The target is the PH domain of human probable guanine nucleotide exchange factor MCF2L2: DIGKLGKLLLHGPFSVWTIHKDRYKMKDLIRFKPSQRQIYLFERGIVFCKIRMEPGDQGLSPHYSFKKTMKLMTLSIRQLGRGSHRKFEIASRNGLEKYILQAASKEIRDCWFSEISKLLM

The starting binder is a nanobody, numbered sequentially along its chain: EVQLVESGGGLVQPGGSLRLSCAASGFTFGYYSFSWVRQAPGKGLEWVADIIPSFGLTYYVDSVKGRFTISRDNAKKSLYLQMNSLRAEDTAVYYCARHLFWRRGSLPFDHRGQGTLVTVSS

Structure prediction before any mutation:
């Protein structure tokens, strides 16, 4: 599955807000806490995962939960306005899926934005 | 607070094997990518191997492919490097390194240990 996305280029943690196109849910989205995700940027796609620490035979064990894949050829990227130095938006070209991604720092956000922008050229 | 402590280095003959360990503390181990990097005498830092959380993804510099295996044990908060078929050119101080974020072909890390010396000599 992920083998068809090419080489892995970047990986790291993000806070992620899901923005639904359905206007009936905009108020609820504004109030939602972000989800914590591990994001993988491949040459041809972006993969969202969550790592959870769950009880196991020898204490807490990590469990990896695959959440979503977006193919790069079908998406766009946008920087956000004032006060969003660590954030950027990715969206499907049909406008139905939008996500706000927050990096740990502005420098990391800039690196990821730059790399994704290059891939979309 | 973040600590990475390497061990397992030593003197070994060409063709021999060593297993390096890296004990981690002070952070949630399972969330991070790690590398082994090395520095041969008189030379700069060279990337050796990466391990990524999820998907079983590992990467190696060409000179160690087939001979070295990077692994992790999230429960023990430990990173390992199994080194087989060792050669004189593998002589170096080996460091484990944590990445703030992982980037292909780069050496950016926010923490590393003090290193463990591996000497391959007859």
């Amino acid at each position: 599955d992920i083998g068809k996305l090419g080489k892995l280029l970047l990986h790291g943690p993000f806070s992620v807000w899901t923005i639904h196109k359905d206007r009936y849910k905009m108020k609820d989205l504004i109030r939602f806490k972000p989800s914590q995700r591990q994001i993988y940027l491949f040459e041809r796609g972006i993969v969202f995962c969550k790592i959870r620490m769950e009880p196991g035979d020898q204490g807490l064990s990590p469990h990896y939960s695959f959440k979503k894949t977006m193919k790069l050829m079908t998406l766009s990227i946008r920087q956000l306005g004032r006060g969003s130095h660590r954030k950027f938006e990715i969206a499907s070209r049909n406008g139905l899926e939008k996500y706000i991604l927050q990096a740990a720092s502005k420098e990391i956000r800039d690196c990821w934005f730059s790399e994704i922008s290059k891939l979309l050229m | 607070e973040v600590q990475l402590v390497e061990s397992g280095g030593g003197l070994v003959q060409p063709g021999g094997s060593l297993r390096l360990s890296c004990a981690a503390s002070g952070f949630t181990f399972g969330y991070y990518s790690f590398s082994w990097v090395r520095q041969a005498p008189g030379k700069g830092l060279e990337w050796v191997a990466d391990i990524i959380p999820s998907f079983g993804l590992t990467y190696y510099v060409d000179s160690v492919k087939g001979r070295f295996t990077i692994s992790r044990d999230n429960a023990k908060k430990s990173l390992y490097l199994q080194m087989n078929s060792l050669r004189a050119e593998d002589t170096a101080v080996y460091y484990c390194a944590r990445h703030l974020f992982w980037r292909r072909g780069s050496l950016p890390f926010d923490h590393r240990g003090q290193g463990t010396l591996v000497t391959v000599s007859s």

Nothing here is measured in a lab: the structures are computed, and each effect reflects how a prediction model rates the interface.

The first round substitutes W to M at position 102, in the binder's CDR3. The tryptophan lies along target residues L8, L9, L10 and H11, and its backbone hydrogen-bonds to that of H11. The result is a large predicted loss, and the starting design stays. With methionine, the binder cannot be placed reliably on the target, so there are no new contacts to read. Probably a thin, flexible side chain cannot replace the broad indole that holds the loop against this strand.

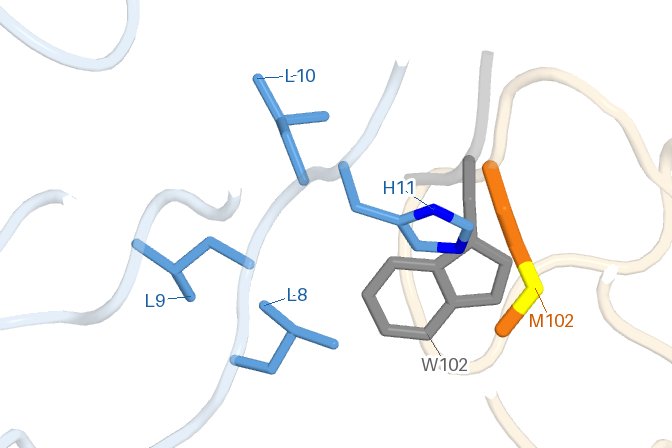
W to M at position 102, with the old side chain in gray, the new one in orange and target residues L8, L9, L10 and H11 in blue. Only one of the repeated predictions is pictured each time, with dashes for its possible hydrogen bonds; the text counts only contacts that most of the models share.

Round two takes G to A at position 30, in CDR1, where the glycine only grazes the target's I51 and Y64. This scores above the starting design and is carried forward. A30 rests against target P62, and its backbone hydrogen-bonds to Y64. The methyl group seems to fill a small gap, and it may also restrain the loop.

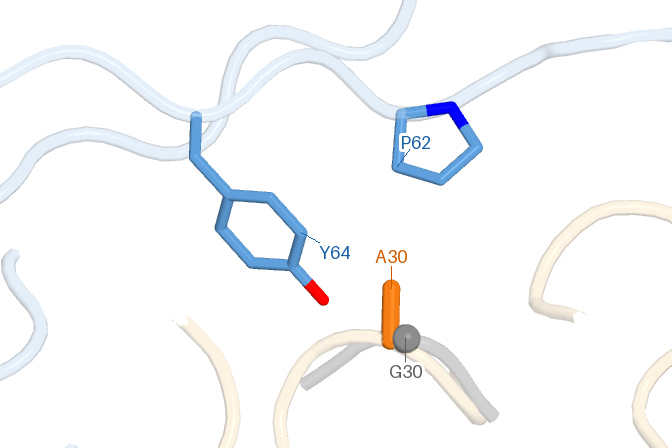
G to A at position 30, with target residues P62 and Y64.

Next comes R to P at position 104, in CDR3. The arginine leans on target K7 and L9, despite sharing the lysine's positive charge. It also hydrogen-bonds to the backbone of L8 and pairs its own backbone with that of L9. The substitution is predicted to weaken binding sharply and is dropped. Proline still touches L9, but the hydrogen bonds are gone. It has no amide hydrogen to donate and its ring restricts the main chain, which likely makes it a poor partner for a strand edge.

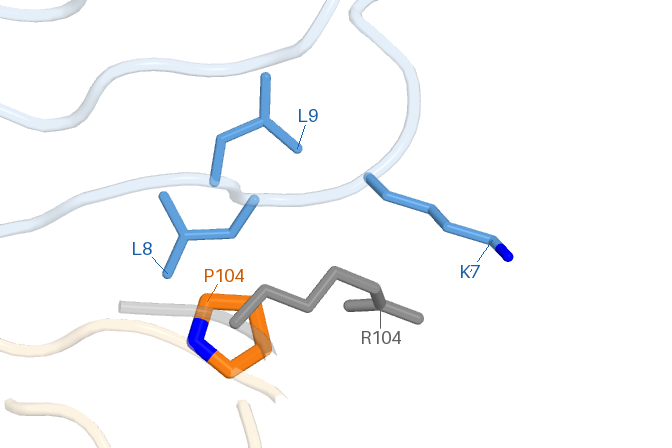
R to P at position 104, beside target K7, L8 and L9.

Round four changes the neighbouring binder residue, R to I at position 103. This arginine lies against the target's L10 and C111 and forms a salt bridge with E115 on the helix. The variant scores below the best design so far, so arginine stays. Isoleucine keeps only the L10 contact, and binder P53 comes away from target Y64. A short, uncharged side chain cannot pair with the glutamate, which is the likeliest cost.

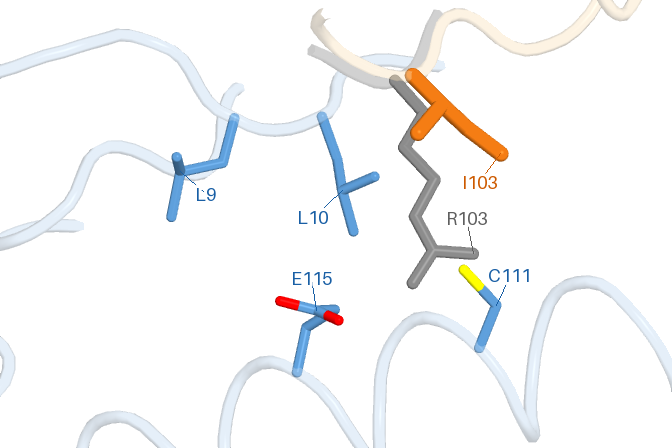
R to I at position 103, with target L9, L10, C111 and E115.

In round five the substitution is F to Y at position 101, a CDR3 residue whose ring sits among target L10, I108 and C111. It is expected to help, and joins A30 in the best design so far. The ring now lies against target G12, P13, F14, A104 and I108, with hydrogen bonds to the backbone of P13 and A104. Binder L100 shifts from target I108 to P13, and the backbone hydrogen bond of binder P53 moves from target Y40 to Y64. The hydroxyl plausibly gives the ring a polar anchor between strand and helix while preserving hydrophobic contact.

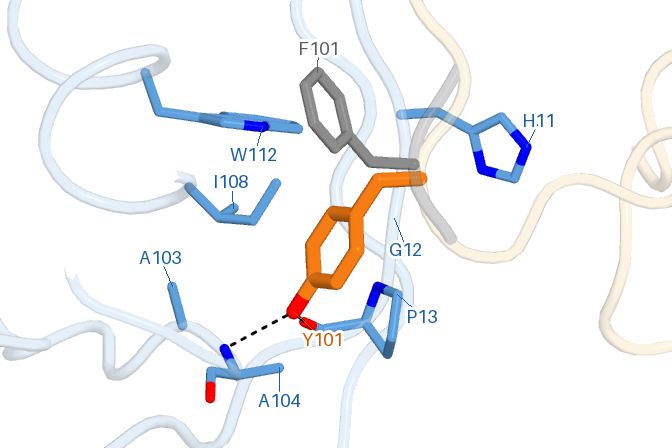
F to Y at position 101, with target residues including G12, P13, A104 and I108.

Round six tries Y to N at position 31, in CDR1, where the tyrosine rests on target I51. The prediction is essentially unchanged, and tyrosine is retained. Asparagine contacts target R52 and hydrogen-bonds to its backbone. Elsewhere, binder A30 leaves target P62, binder F55 leaves target C49, and binder P53 loses its hydrogen bond to target Y64. The gains and losses may simply cancel.

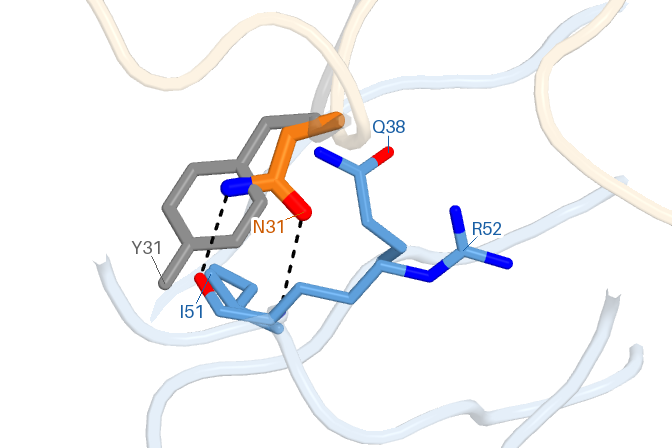
Y to N at position 31, near target Q38, I51 and R52.

Round seven moves to CDR2, with S to L at position 54. The serine touches target Y40 and hydrogen-bonds to it. Leucine scores level with the best design so far and is not adopted. It reaches target Y40, C49, Y64 and F66, but the hydrogen bond goes and binder F55 loses contact with C49. The added bulk may partly compete with its neighbour for the same hydrophobic patch.

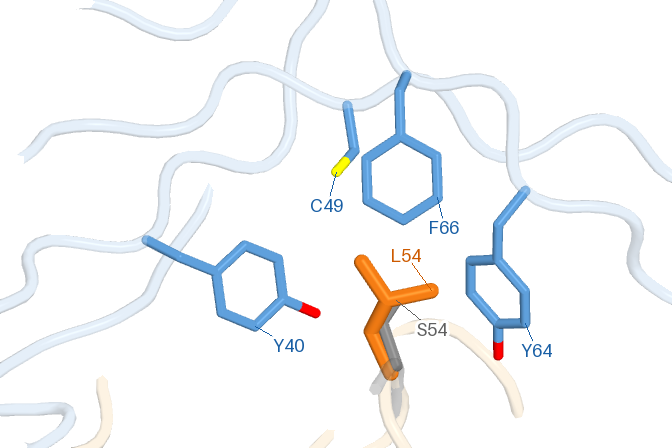
S to L at position 54, with target Y40, C49, Y64 and F66.

Round eight substitutes Y to H at position 101. The tyrosine spans target G12 through F14, A104 and I108, hydrogen-bonding to the backbone of P13 and A104. This is a predicted loss, so Y101 remains. Histidine sits against target I108 and C111, much as phenylalanine does, and hydrogen-bonds to W112, while binder L100 loses target P13. The new bond apparently does not compensate for this shift toward the helix.

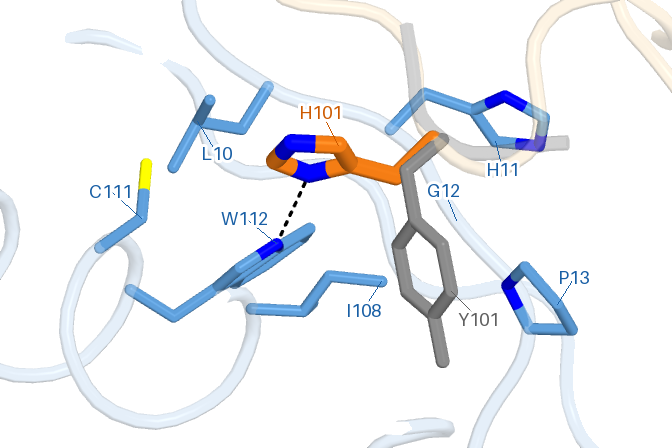
Y to H at position 101, with target residues including P13, I108, C111 and W112.

Round nine makes the substitution Y to T at position 101, again replacing the ring that is anchored to the target backbone at P13 and A104. The two designs come out about even, and tyrosine is kept. Threonine touches target W112 and hydrogen-bonds to it. Around it, binder Y32 picks up target P13 and binder L100 returns from P13 to I108, although binder L57 loses target L8. Histidine also bonds to W112, so that bond alone cannot explain the result. Perhaps the smaller side chain lets its neighbours cover the surface that tyrosine vacates.

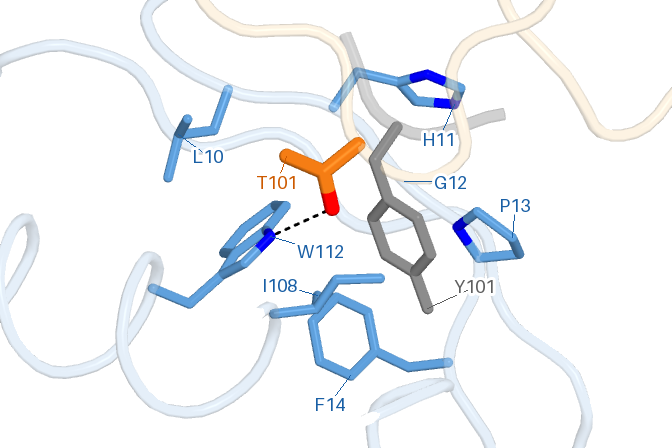
Y to T at position 101, with target residues including P13, F14, I108 and W112.

In round ten the change is P to Y at position 53, in CDR2. The proline sits against target H11, with a backbone hydrogen bond to Y64. This substitution is expected to hurt and is set aside. Tyrosine merely brushes target P62 and H63, and binder I52, F55 and framework residue N74 lose their respective contacts with target Y40, C49 and P62. Such scattered losses suggest that the compact proline sets the shape and seating of the whole loop.

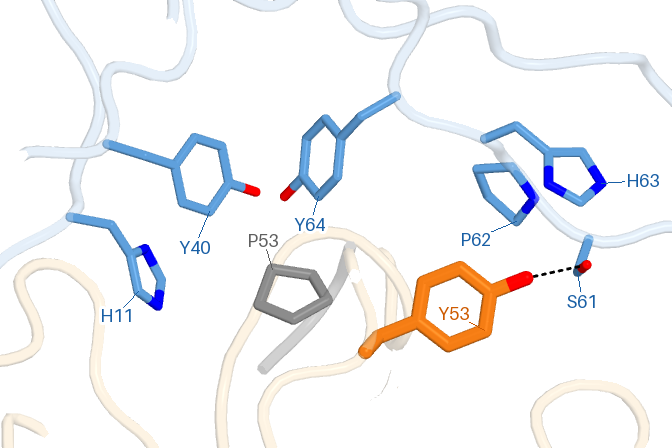
P to Y at position 53, with target residues including H11, Y40, P62, H63 and Y64.

Round eleven tests Y to M at position 101, where the tyrosine bridges the target strand around P13 to A104 and I108. Methionine scores below the best design so far and is not kept. It settles among target L10, I108, C111 and W112 without a hydrogen bond, while binder L57 and L100 lose target L8 and P13, respectively. Hydrophobic contact alone seems insufficient here. Phenylalanine, histidine and methionine all lean toward C111 and trail tyrosine, whereas threonine, which also carries a hydroxyl, matches it.

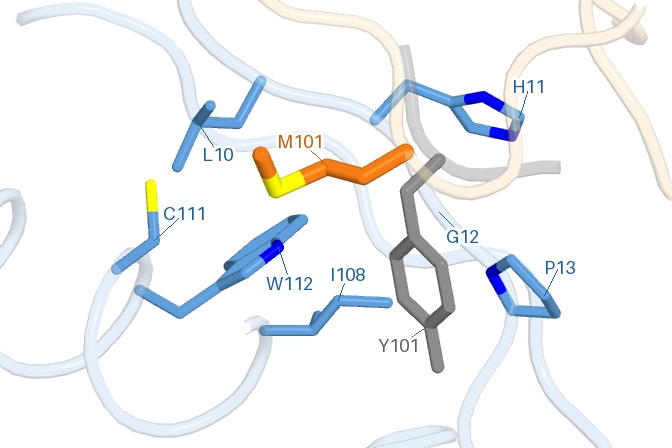
Y to M at position 101, with target residues including L10, I108, C111 and W112.

Round twelve takes S to G at position 54, removing the side chain that touches and hydrogen-bonds to target Y40. It is predicted to strengthen binding, and G54 is carried forward with A30 and Y101. Glycine itself makes little contact with target Y40 or Y64. Binder P53, however, now lies against Y64 and switches its backbone hydrogen bond from Y64 to Y40, while binder N74 gives up its bond to Y64. Since leucine adds contacts here to no effect, the benefit may come from backbone freedom that lets the turn settle better.

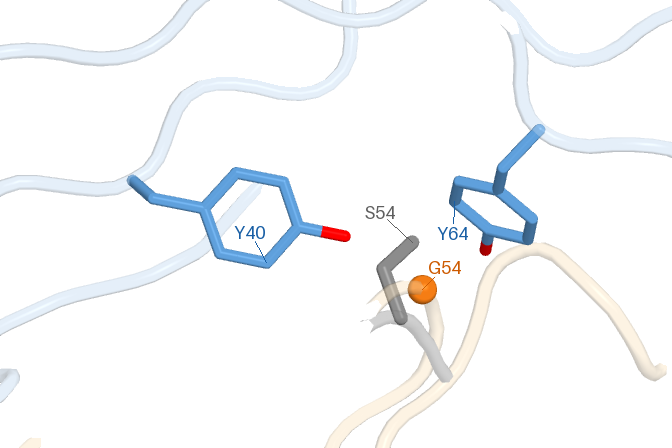
S to G at position 54, beside target Y40 and Y64.

Round thirteen substitutes W to S at position 102, where the indole covers target L8 through H11 and the backbone pairs with H11. The variant scores far below the best design so far and is discarded. Serine keeps the backbone pairing and adds a hydrogen bond to H11, but leaves L8, L9 and L10. Binder R103 also loses target C111, and R104 no longer rests against target L9. Together with the methionine result, this suggests that the large aromatic surface both covers the strand and supports the adjacent CDR3 residues.

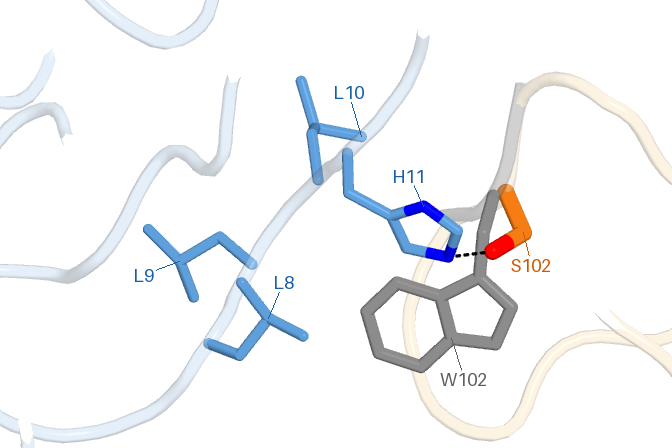
W to S at position 102, along target L8, L9, L10 and H11.

Round fourteen tries S to D at position 33, in CDR1. This serine hydrogen-bonds to target H11 in the starting design, but by now only skims it. The predicted effect is neutral, and serine stays. Aspartate contacts H11 and hydrogen-bonds to it, a gain possibly offset by the cost of stripping water from a carboxylate.

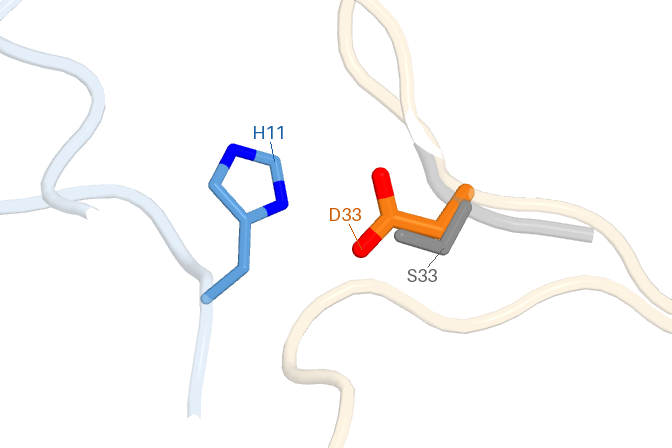
S to D at position 33, next to target H11.

Round fifteen repeats Y to N at position 31, now with G54 in the binder and the tyrosine still resting on target I51. There is no appreciable predicted change, and Y31 is retained. This time asparagine makes only glancing contact with target H11, Q38 and I51. With nothing substantial replacing it, the tyrosine's contact with I51 appears to contribute little.

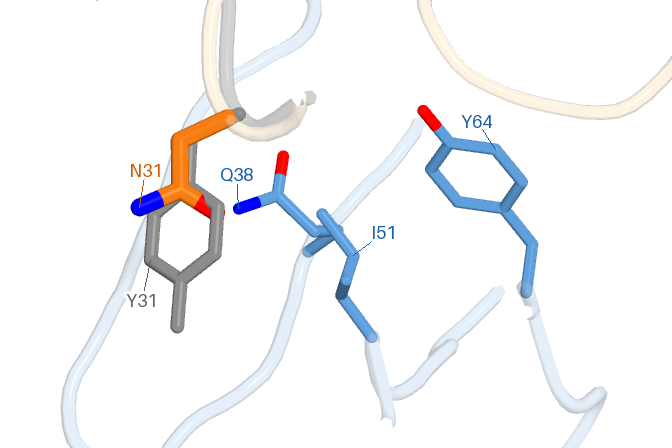
Y to N at position 31, with target Q38, I51 and Y64.

The best design overall carries G to A at position 30, S to G at position 54 and F to Y at position 101. It scores far above the starting design, and its interface is predicted with confidence.

Its sequence is: EVQLVESGGGLVQPGGSLRLSCAASGFTFAYYSFSWVRQAPGKGLEWVADIIPGFGLTYYVDSVKGRFTISRDNAKKSLYLQMNSLRAEDTAVYYCARHLYWRRGSLPFDHRGQGTLVTVSS

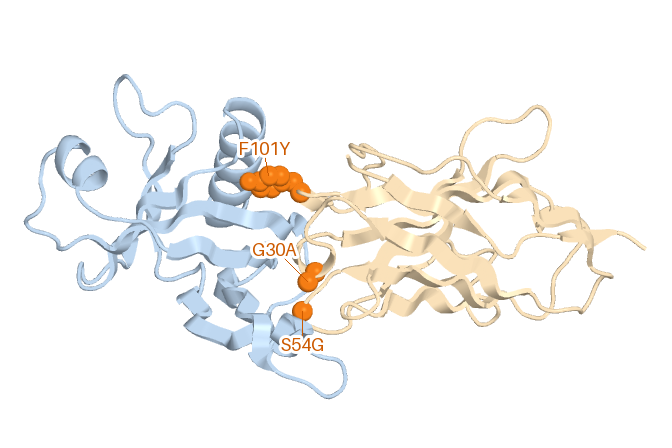
The whole final complex, with the target in pale blue, the binder in pale orange and the side chains that differ from the start as orange spheres.

Above all, the predictions favor a binder whose CDR3 lies along the target from K7 to H11. That calls for a broad aromatic side chain at binder position 102, where tryptophan far outscores methionine and serine, and a residue at 104 that can pair backbones with target L9, as arginine does and proline does not. At binder position 103, a long, positive side chain that reaches target E115 is preferred to isoleucine. Position 101 does best with a hydroxyl, either tyrosine bonding to the target backbone at P13 and A104 or threonine bonding to target W112. Phenylalanine, histidine and methionine are less favored there.

In CDR2, the predictions favor a compact turn of P53 and G54, with binder I52, F55 and L57 covering the hydrophobic target surface around I2, L8 and Y40, although those covering residues are never varied. A bulky tyrosine at 53 is best avoided, and leucine at 54 brings no predicted gain. In CDR1, alanine at 30 is preferred to glycine beside target P62 and Y64, while positions 31 and 33 tolerate the polar replacements tried without any expected benefit to binding.